The starting design was a 72-residue minibinder against a bacterial 3-hydroxyacyl-[acyl-carrier-protein] dehydratase, an enzyme of fatty acid synthesis.

Target sequence: MRKTAFNVTEIMQLLPHKFPFLLLDNVSNVVPGKSAEGYKNFSVNEWFFSGHFPNNPIVPGVLLIESMAQLITFIHLSENLEQSTQNESSQNIGYLAKADIRFLSIVRPGDKLIMTAEIIKKMGKTSRAKVKAMVNKKVVVEGEITVSQQ

Starting binder sequence: NRIRFDKRSEHLKELLKLMATALKRLRKELKEMKSRGDSKEEIERLERMLAAAEALYARIARQYEEAKKAES

This is the structural model for those sequences.
């Protein structure tokens, strides 16, 4: 009975990220506070690509990191779904404090980035997550992201 | 082939660089659309996108300055 999959409309109600900076289209296999899977479909018409790079659009690594960080934020917010504390949830959202990410292949508009994130350590206001992303069943990005709560 | 950030401000700085480049090109495109006489609907759609992106840039820029202050 517990909800483990969320479409973009439902994500928009939980994450504070808004157009044109919401980089998470779907979340699935949610284990509250522990792990989830999600994806982002990149489109050539996204505003970031007008300058990156003319006639050779490539998804910037910093946006791949941001997409995975939004999935991590969703994992933490999912812990509060049973409490219905909507008024305060967005104010307690963590921010990316550290990242150590390797890029194994280029990601382009037209790709579906499938991400997984798993919380591997919590220390007070910080948590560390292992992240991985795939395109066409090949790992293209992997590493760790640390988020910190305010 | 690798990105490492040890501070929030480093991440925000890279986002701001990306956004500044994109905004500059979008402003140029809007100017060209008006000069060509493109449809009012298309121009207004790009204007709304640009306004949203500029607001985001301003918010991230404020967060960047706040992060730098906290980290110094």
């Amino acid at each position: 009975m517990r909800k483990t999959a969320f479409n973009v409309t439902e994500i928009m109600q939980l994450l504070p990220h808004k157009f044109p900076f919401l980089l998470l289209d779907n979340v699935s296999n949610v284990v509250p506070g522990k792990s989830a899977e999600g994806y982002k479909n990149f489109s050539v018409n996204e505003w970031f690509f007008s300058g990156h790079f003319p006639n050779n659009p490539i998804v910037p690594g910093v946006l791949l990191i941001e997409s995975m960080a939004q999935l991590i934020t969703f994992i933490h917010l999912s812990e509060n779904l049973e409490q219905s504390t909507q008024n305060e949830s967005s104010q307690n959202i963590g921010y990316l404090a550290k990242a150590d990410i390797r890029f194994l292949s280029i990601v382009r508009p037209g790709d579906k980035l499938i991400m997984t994130a798993e919380i591997i350590k919590k220390m007070g206001k910080t948590s560390r997550a292992k992240v991985k992303a795939m395109v066409n069943k090949k790992v293209v990005v992997e590493g760790e992201i640390t988020v910190s709560q305010q | 082939n690798r990105i490492r950030f040890d501070k929030r401000s480093e991440h925000l700085k890279e986002l701001l660089k990306l956004m500044a480049t994109a905004l500059k090109r979008l402003r140029k495109e809007l100017k060209e659309m008006k000069s060509r006489g493109d449809s009012k609907e298309e121009i207004e759609r790009l204007e709304r996108m640009l306004a949203a992106a500029e607001a985001l840039y301003a918010r991230i820029a404020r967060q960047y300055e706040e992060a730098k202050k906290a980290e110094s």

All structures and binding changes were computed predictions of each variant's interface, not measurements.

The binder's short N-terminal strand paired with a target strand, with N1, I3 and F5 forming backbone hydrogen bonds to target F103, I101 and A99. Its first helix ran from target Y95 and E66, across a hydrophobic patch around V62, to W47 and S50. The second helix covered target F19, P20, F21 and W47. This design was the first reference, and only a variant predicted to bind better replaced the reference.

## Trial 1: L18R/L26F

The binder bearing L18R/L26F was predicted to bind worse than the reference. L18 had packed against target F48, H52, P60 and L63, whereas arginine reached only P60 and V62. Binder F26 kept the leucine's partners, target W47 and S50. A charge in a largely nonpolar patch was the likelier cause, although neither substitution was tested alone.

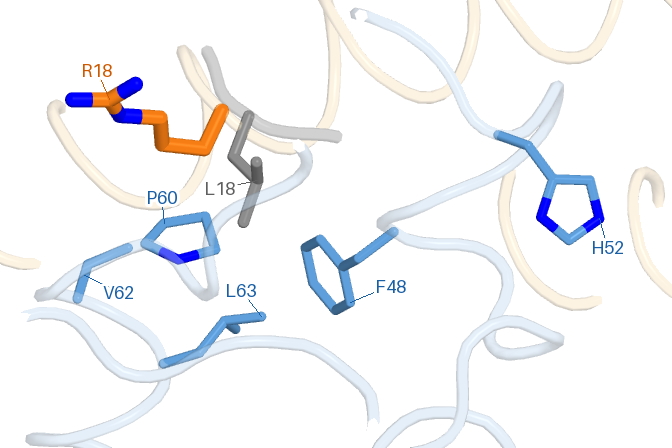
L18R, with the old side chain in gray, the new one in orange, and target F48, H52, P60, V62 and L63 in blue. Throughout, dashed lines are the polar contacts of just the one model drawn; the description keeps to bonds found in a majority of the models.

## Trial 2: R2N/R8Y

This trial examined R2N/R8Y, which greatly diminished predicted binding. R2 had formed a salt bridge with target D100, which neutral asparagine cannot do, and R8 had rested on target Y95. The variant could not be placed reliably, so its contacts and each substitution's share of the loss were unknown.

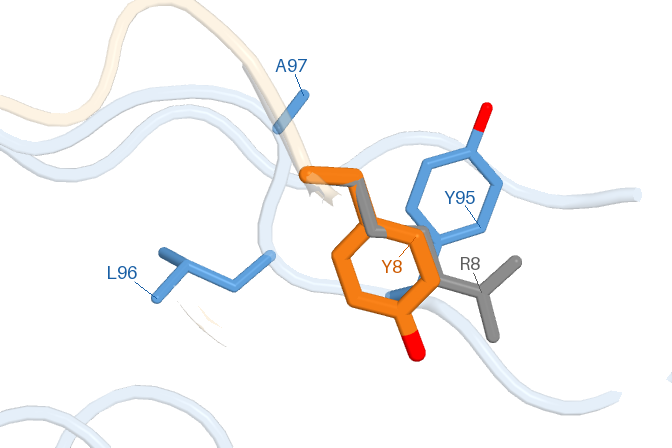
R8Y beside target Y95, L96 and A97.

## Trial 3: F5Y/K7I

In the presence of F5Y/K7I, modelled binding appeared much weaker. F5 had paired with target A99 through its backbone, and K7, in the following loop, had only grazed target A97. The added hydroxyl may have been poorly suited to nonpolar surroundings, but no dependable bound structure emerged to support this.

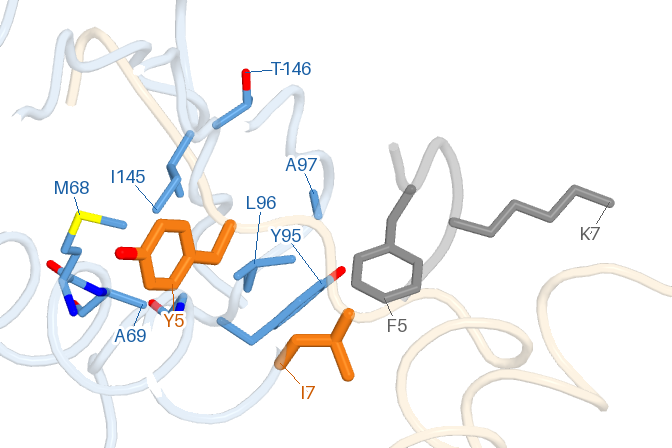
F5Y/K7I laid onto the earlier design's pose, near target I65, M68, A69, L96 and A97.

## Trial 4: A52Y

The effect of A52Y was to weaken the predicted interaction. On the second helix, tyrosine kept alanine's contact with target F19 and added P20. Elsewhere, binder K7 gained a backbone hydrogen bond to target A97, and binder A22 lost one to target S50. The bulky ring may have shifted how the binder sat.

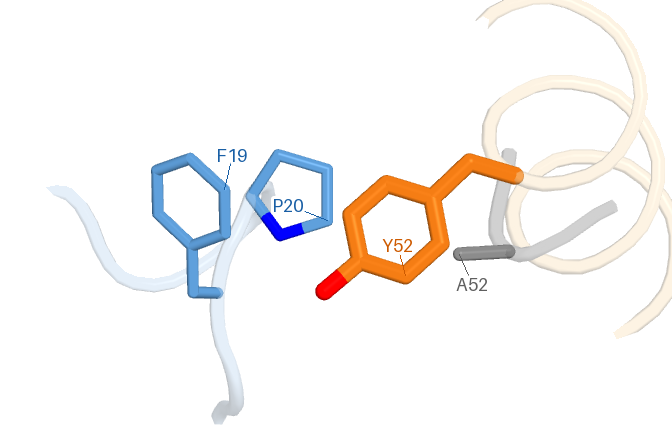
A52Y beside target F19 and P20.

## Trial 5: H11T/M49V

Under H11T/M49V, predicted affinity fell sharply. H11 had hydrogen-bonded to target E66 and touched L96, while binder M49 had lain against target F19 and W47. The shorter, β-branched replacements may have failed to reach these partners, though the variant's placement was too uncertain to tell.

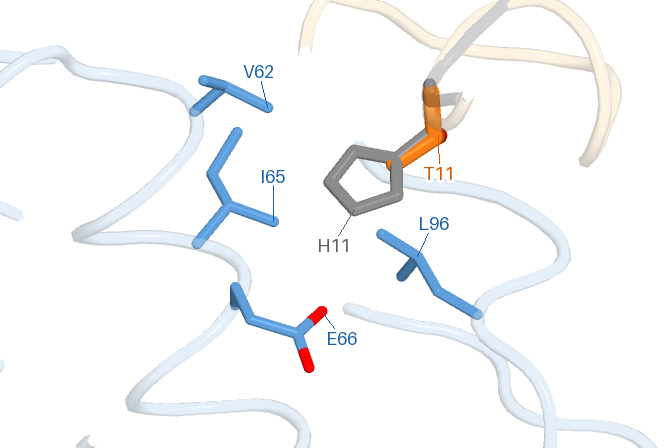
H11T with target V62, I65, E66 and L96.

## Trial 6: I3M/R25G

The binder bearing I3M/R25G was predicted to bind better than the reference, and replaced it. M3 kept the strand pairing and the contacts with target I65 and F103, and touched V62 in place of G61. Glycine at binder position 25 gave up arginine's hydrogen bond to target S50 and most of its packing on that loop. Binder F5 also gained contact with target V62, and K7 a backbone bond to target A97. Flexible methionine may have fitted the hydrophobic surface better, but its effect was not isolated.

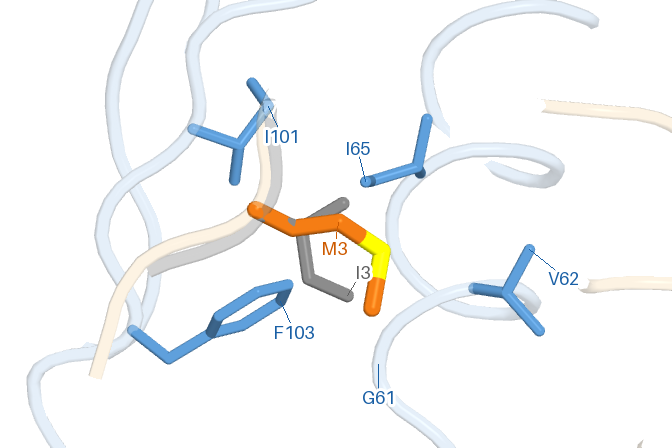
I3M among target G61, V62, I65, I101 and F103.

## Trial 7: A53V

Here A53V was examined, and predicted binding was greatly enhanced. Both residues packed against target W47 from the second helix, so valine's extra methyl groups plausibly filled space beside the indole ring. The contacts alone did not explain the gain, since the first helix lost some packing on target W47, F48 and H52. The substitution was carried forward.

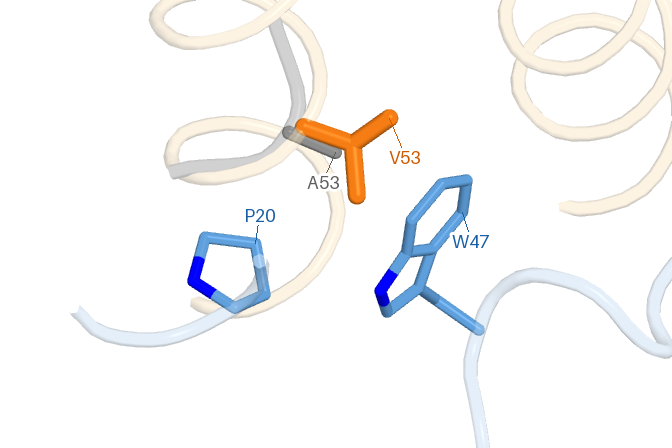
A53V beside target P20 and W47.

## Trial 8: L15W

With L15W present, computed binding appeared severely diminished. Leucine had sat against target F21 and V62, while tryptophan left F21 and spread to W47, L63 and E66. Binder H11 lost its hydrogen bond to target E66, and binder M3 and F5 lost target V62, suggesting that the large ring displaced its neighbours.

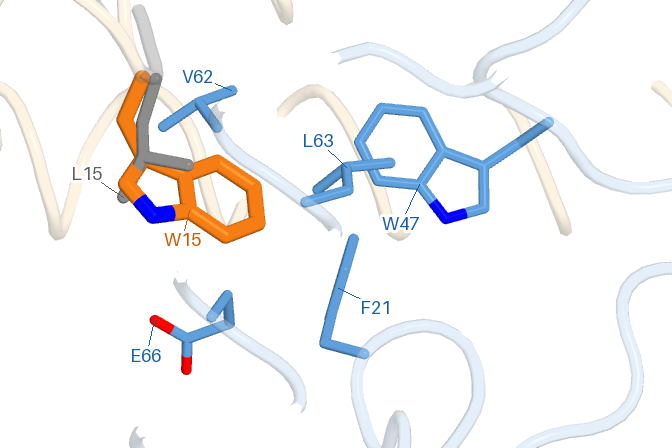
L15W among target F21, W47, V62, L63 and E66.

## Trial 9: H11Y/L18V

The combined effect of H11Y/L18V was to strengthen the predicted interaction, and both entered the reference. Y11 kept histidine's contacts with target E66 and L96, added a hydrogen bond to the E66 backbone, and packed against V62 and I65. Binder V18 retained target P60, V62 and L63 but lost F48. Tyrosine's longer reach, combining a ring with a hydroxyl, offered a plausible explanation, although it was not tested separately.

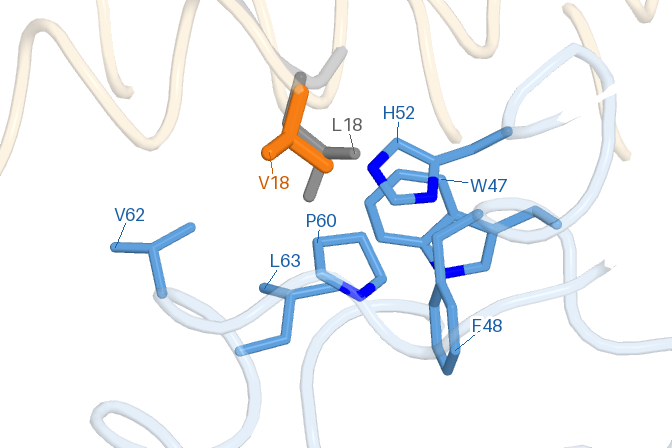
L18V with target W47, F48, H52, P60, V62 and L63.

## Trial 10: K7R

Under K7R, predicted affinity hardly moved, and lysine was retained. Either residue only brushed target A97, consistent with a charge-preserving exchange in a loop at the edge of the interface.

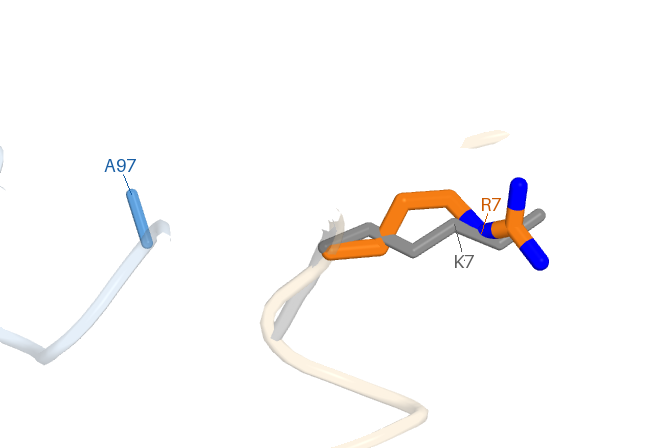
K7R beside target A97.

## Trial 11: E14Q/L15F

The binder bearing E14Q/L15F was expected to bind less well than the reference. Q14 kept little of glutamate's contact with target V62. Binder F15 retained target F21 but exchanged V62 for L63 and E66, and binder Y11 lost its bond to the target E66 backbone. As with L15W, an aromatic ring may have crowded this site, though E14Q could have contributed.

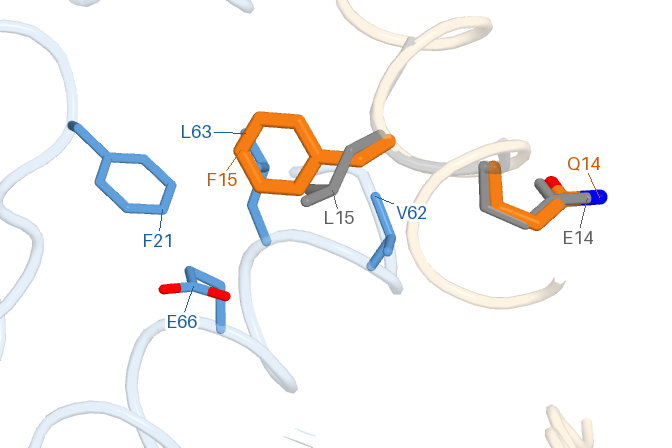
E14Q/L15F with target F21, V62, L63 and E66.

## Trial 12: M3I/V53L

This trial tested M3I/V53L, which diminished modelled binding. Restoring isoleucine at binder position 3 removed contacts with target G61 and V62. L53 still met target W47, but binder L56 no longer did, and Y11 lost its bond to the target E66 backbone. Both substitutions conserved hydrophobicity, which pointed to side-chain shape at one or both sites.

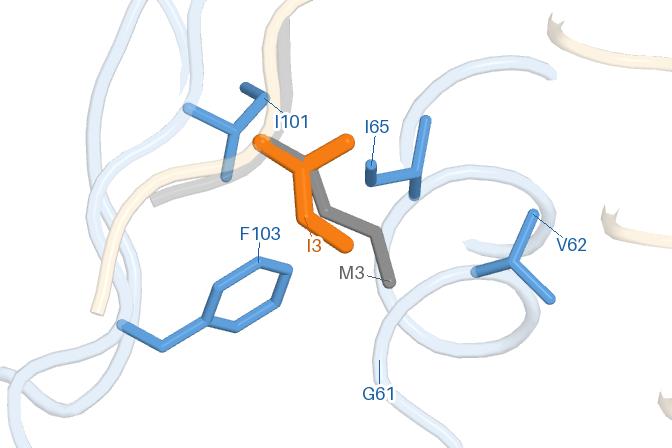
M3I among target G61, V62, I65, I101 and F103.

## Trial 13: Y11I/L56E

In the presence of Y11I/L56E, predicted binding appeared reduced. Isoleucine lay against target L96, A97 and K98, without tyrosine's hydrogen bonds to E66 or its packing on V62 and I65. Binder E56 kept target F21 but lost W47, and its charge was probably unfavourable beside these aromatic rings.

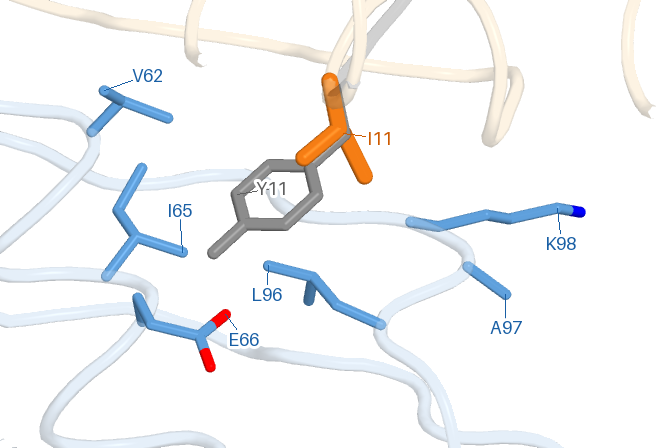
Y11I with target V62, I65, E66, L96, A97 and K98.

## Trial 14: R8W/T21M

R8W/T21M left the predicted interaction essentially unchanged and was not kept. Tryptophan added target L96 to arginine's contact with Y95, and methionine touched target H52 and F53 in place of G51. Additional nonpolar contact at these outer positions apparently brought no net benefit.

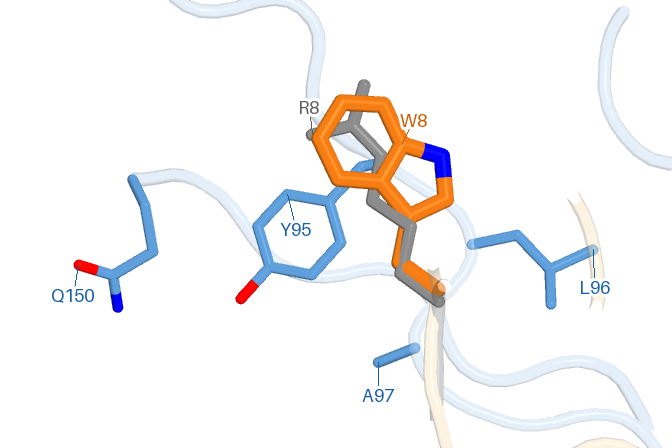
R8W near target Y95, L96, A97 and Q150.

## Trial 15: R4Y/F5I

Under R4Y/F5I, computed affinity stayed about level, and the reference stood. Y4 packed against target D100, which arginine had only skimmed. Binder I5 preserved the backbone bond to target A99 and also packed on that residue. Strand pairing relies on main-chain atoms, which may explain why these two strand-favouring residues were tolerated, although the F5Y/K7I result cautioned against generalising.

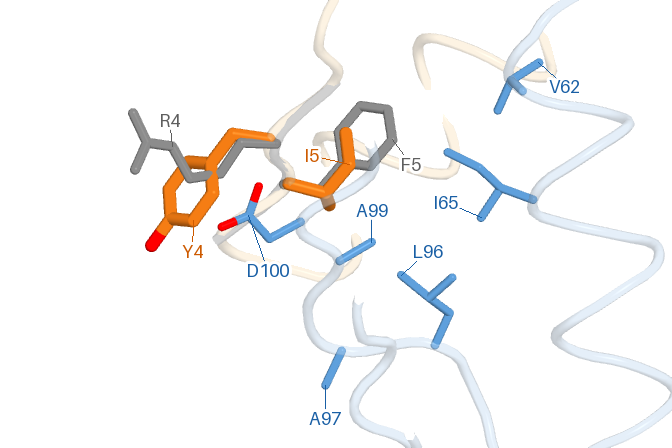
R4Y/F5I with target V62, I65, L96, A97, A99 and D100.

## Trial 16: Y11L/E29L

The binder bearing Y11L/E29L was predicted to hold the target more weakly than the reference. Like isoleucine, L11 lay against target L96, A97 and K98 and lost V62, I65 and E66. Binder L29 could not reproduce glutamate's hydrogen bond to target S50 and found no stable partner. Either loss of hydrogen bonding could have mattered.

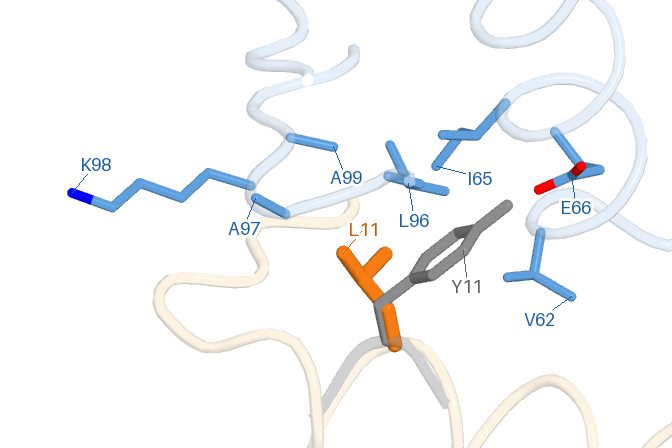
Y11L with target V62, I65, E66 and L96 through A99.

## The resulting design

The best design was that of trial 9, which carried I3M/H11Y/L18V/R25G/A53V. It was predicted to bind far better than the starting design, and its interface was modelled with confidence.

Final binder sequence: NRMRFDKRSEYLKELLKVMATALKGLRKELKEMKSRGDSKEEIERLERMLAAVEALYARIARQYEEAKKAES

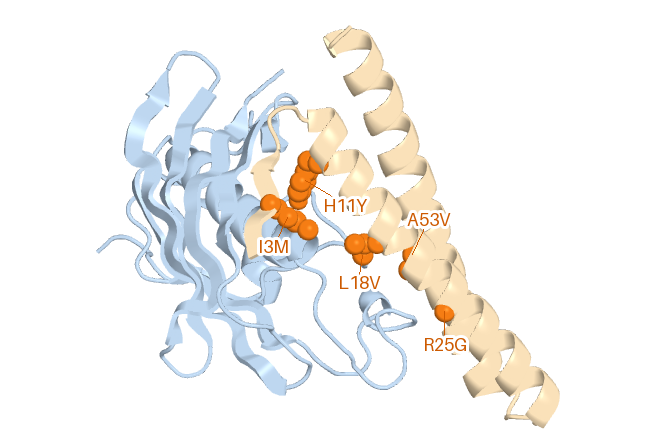
The final complex, with the target in pale blue, the binder in pale orange, and side chains that differ from the start as orange spheres.

The predictions favoured a binder that paired its strand with target A99, I101 and F103, with R2 opposite target D100, and covered the adjacent hydrophobic surface with moderately sized side chains. Binder M3, L15 and V18 surrounded target V62, while binder M19, M49, V53 and L56 gathered on target W47. Valine at position 53 was the only gain traced to a single substitution. Position 11 appeared best served by tyrosine, which could both pack on target V62 and I65 and hydrogen-bond to E66.

The predictions disfavoured large aromatic residues at binder positions 15 and 52, even when they touched more of the target. With less certainty, because the substitutions came in pairs, they also argued against a charge at position 18 or 56, a threonine or aliphatic residue at position 11, and the combinations R2N/R8Y and F5Y/K7I.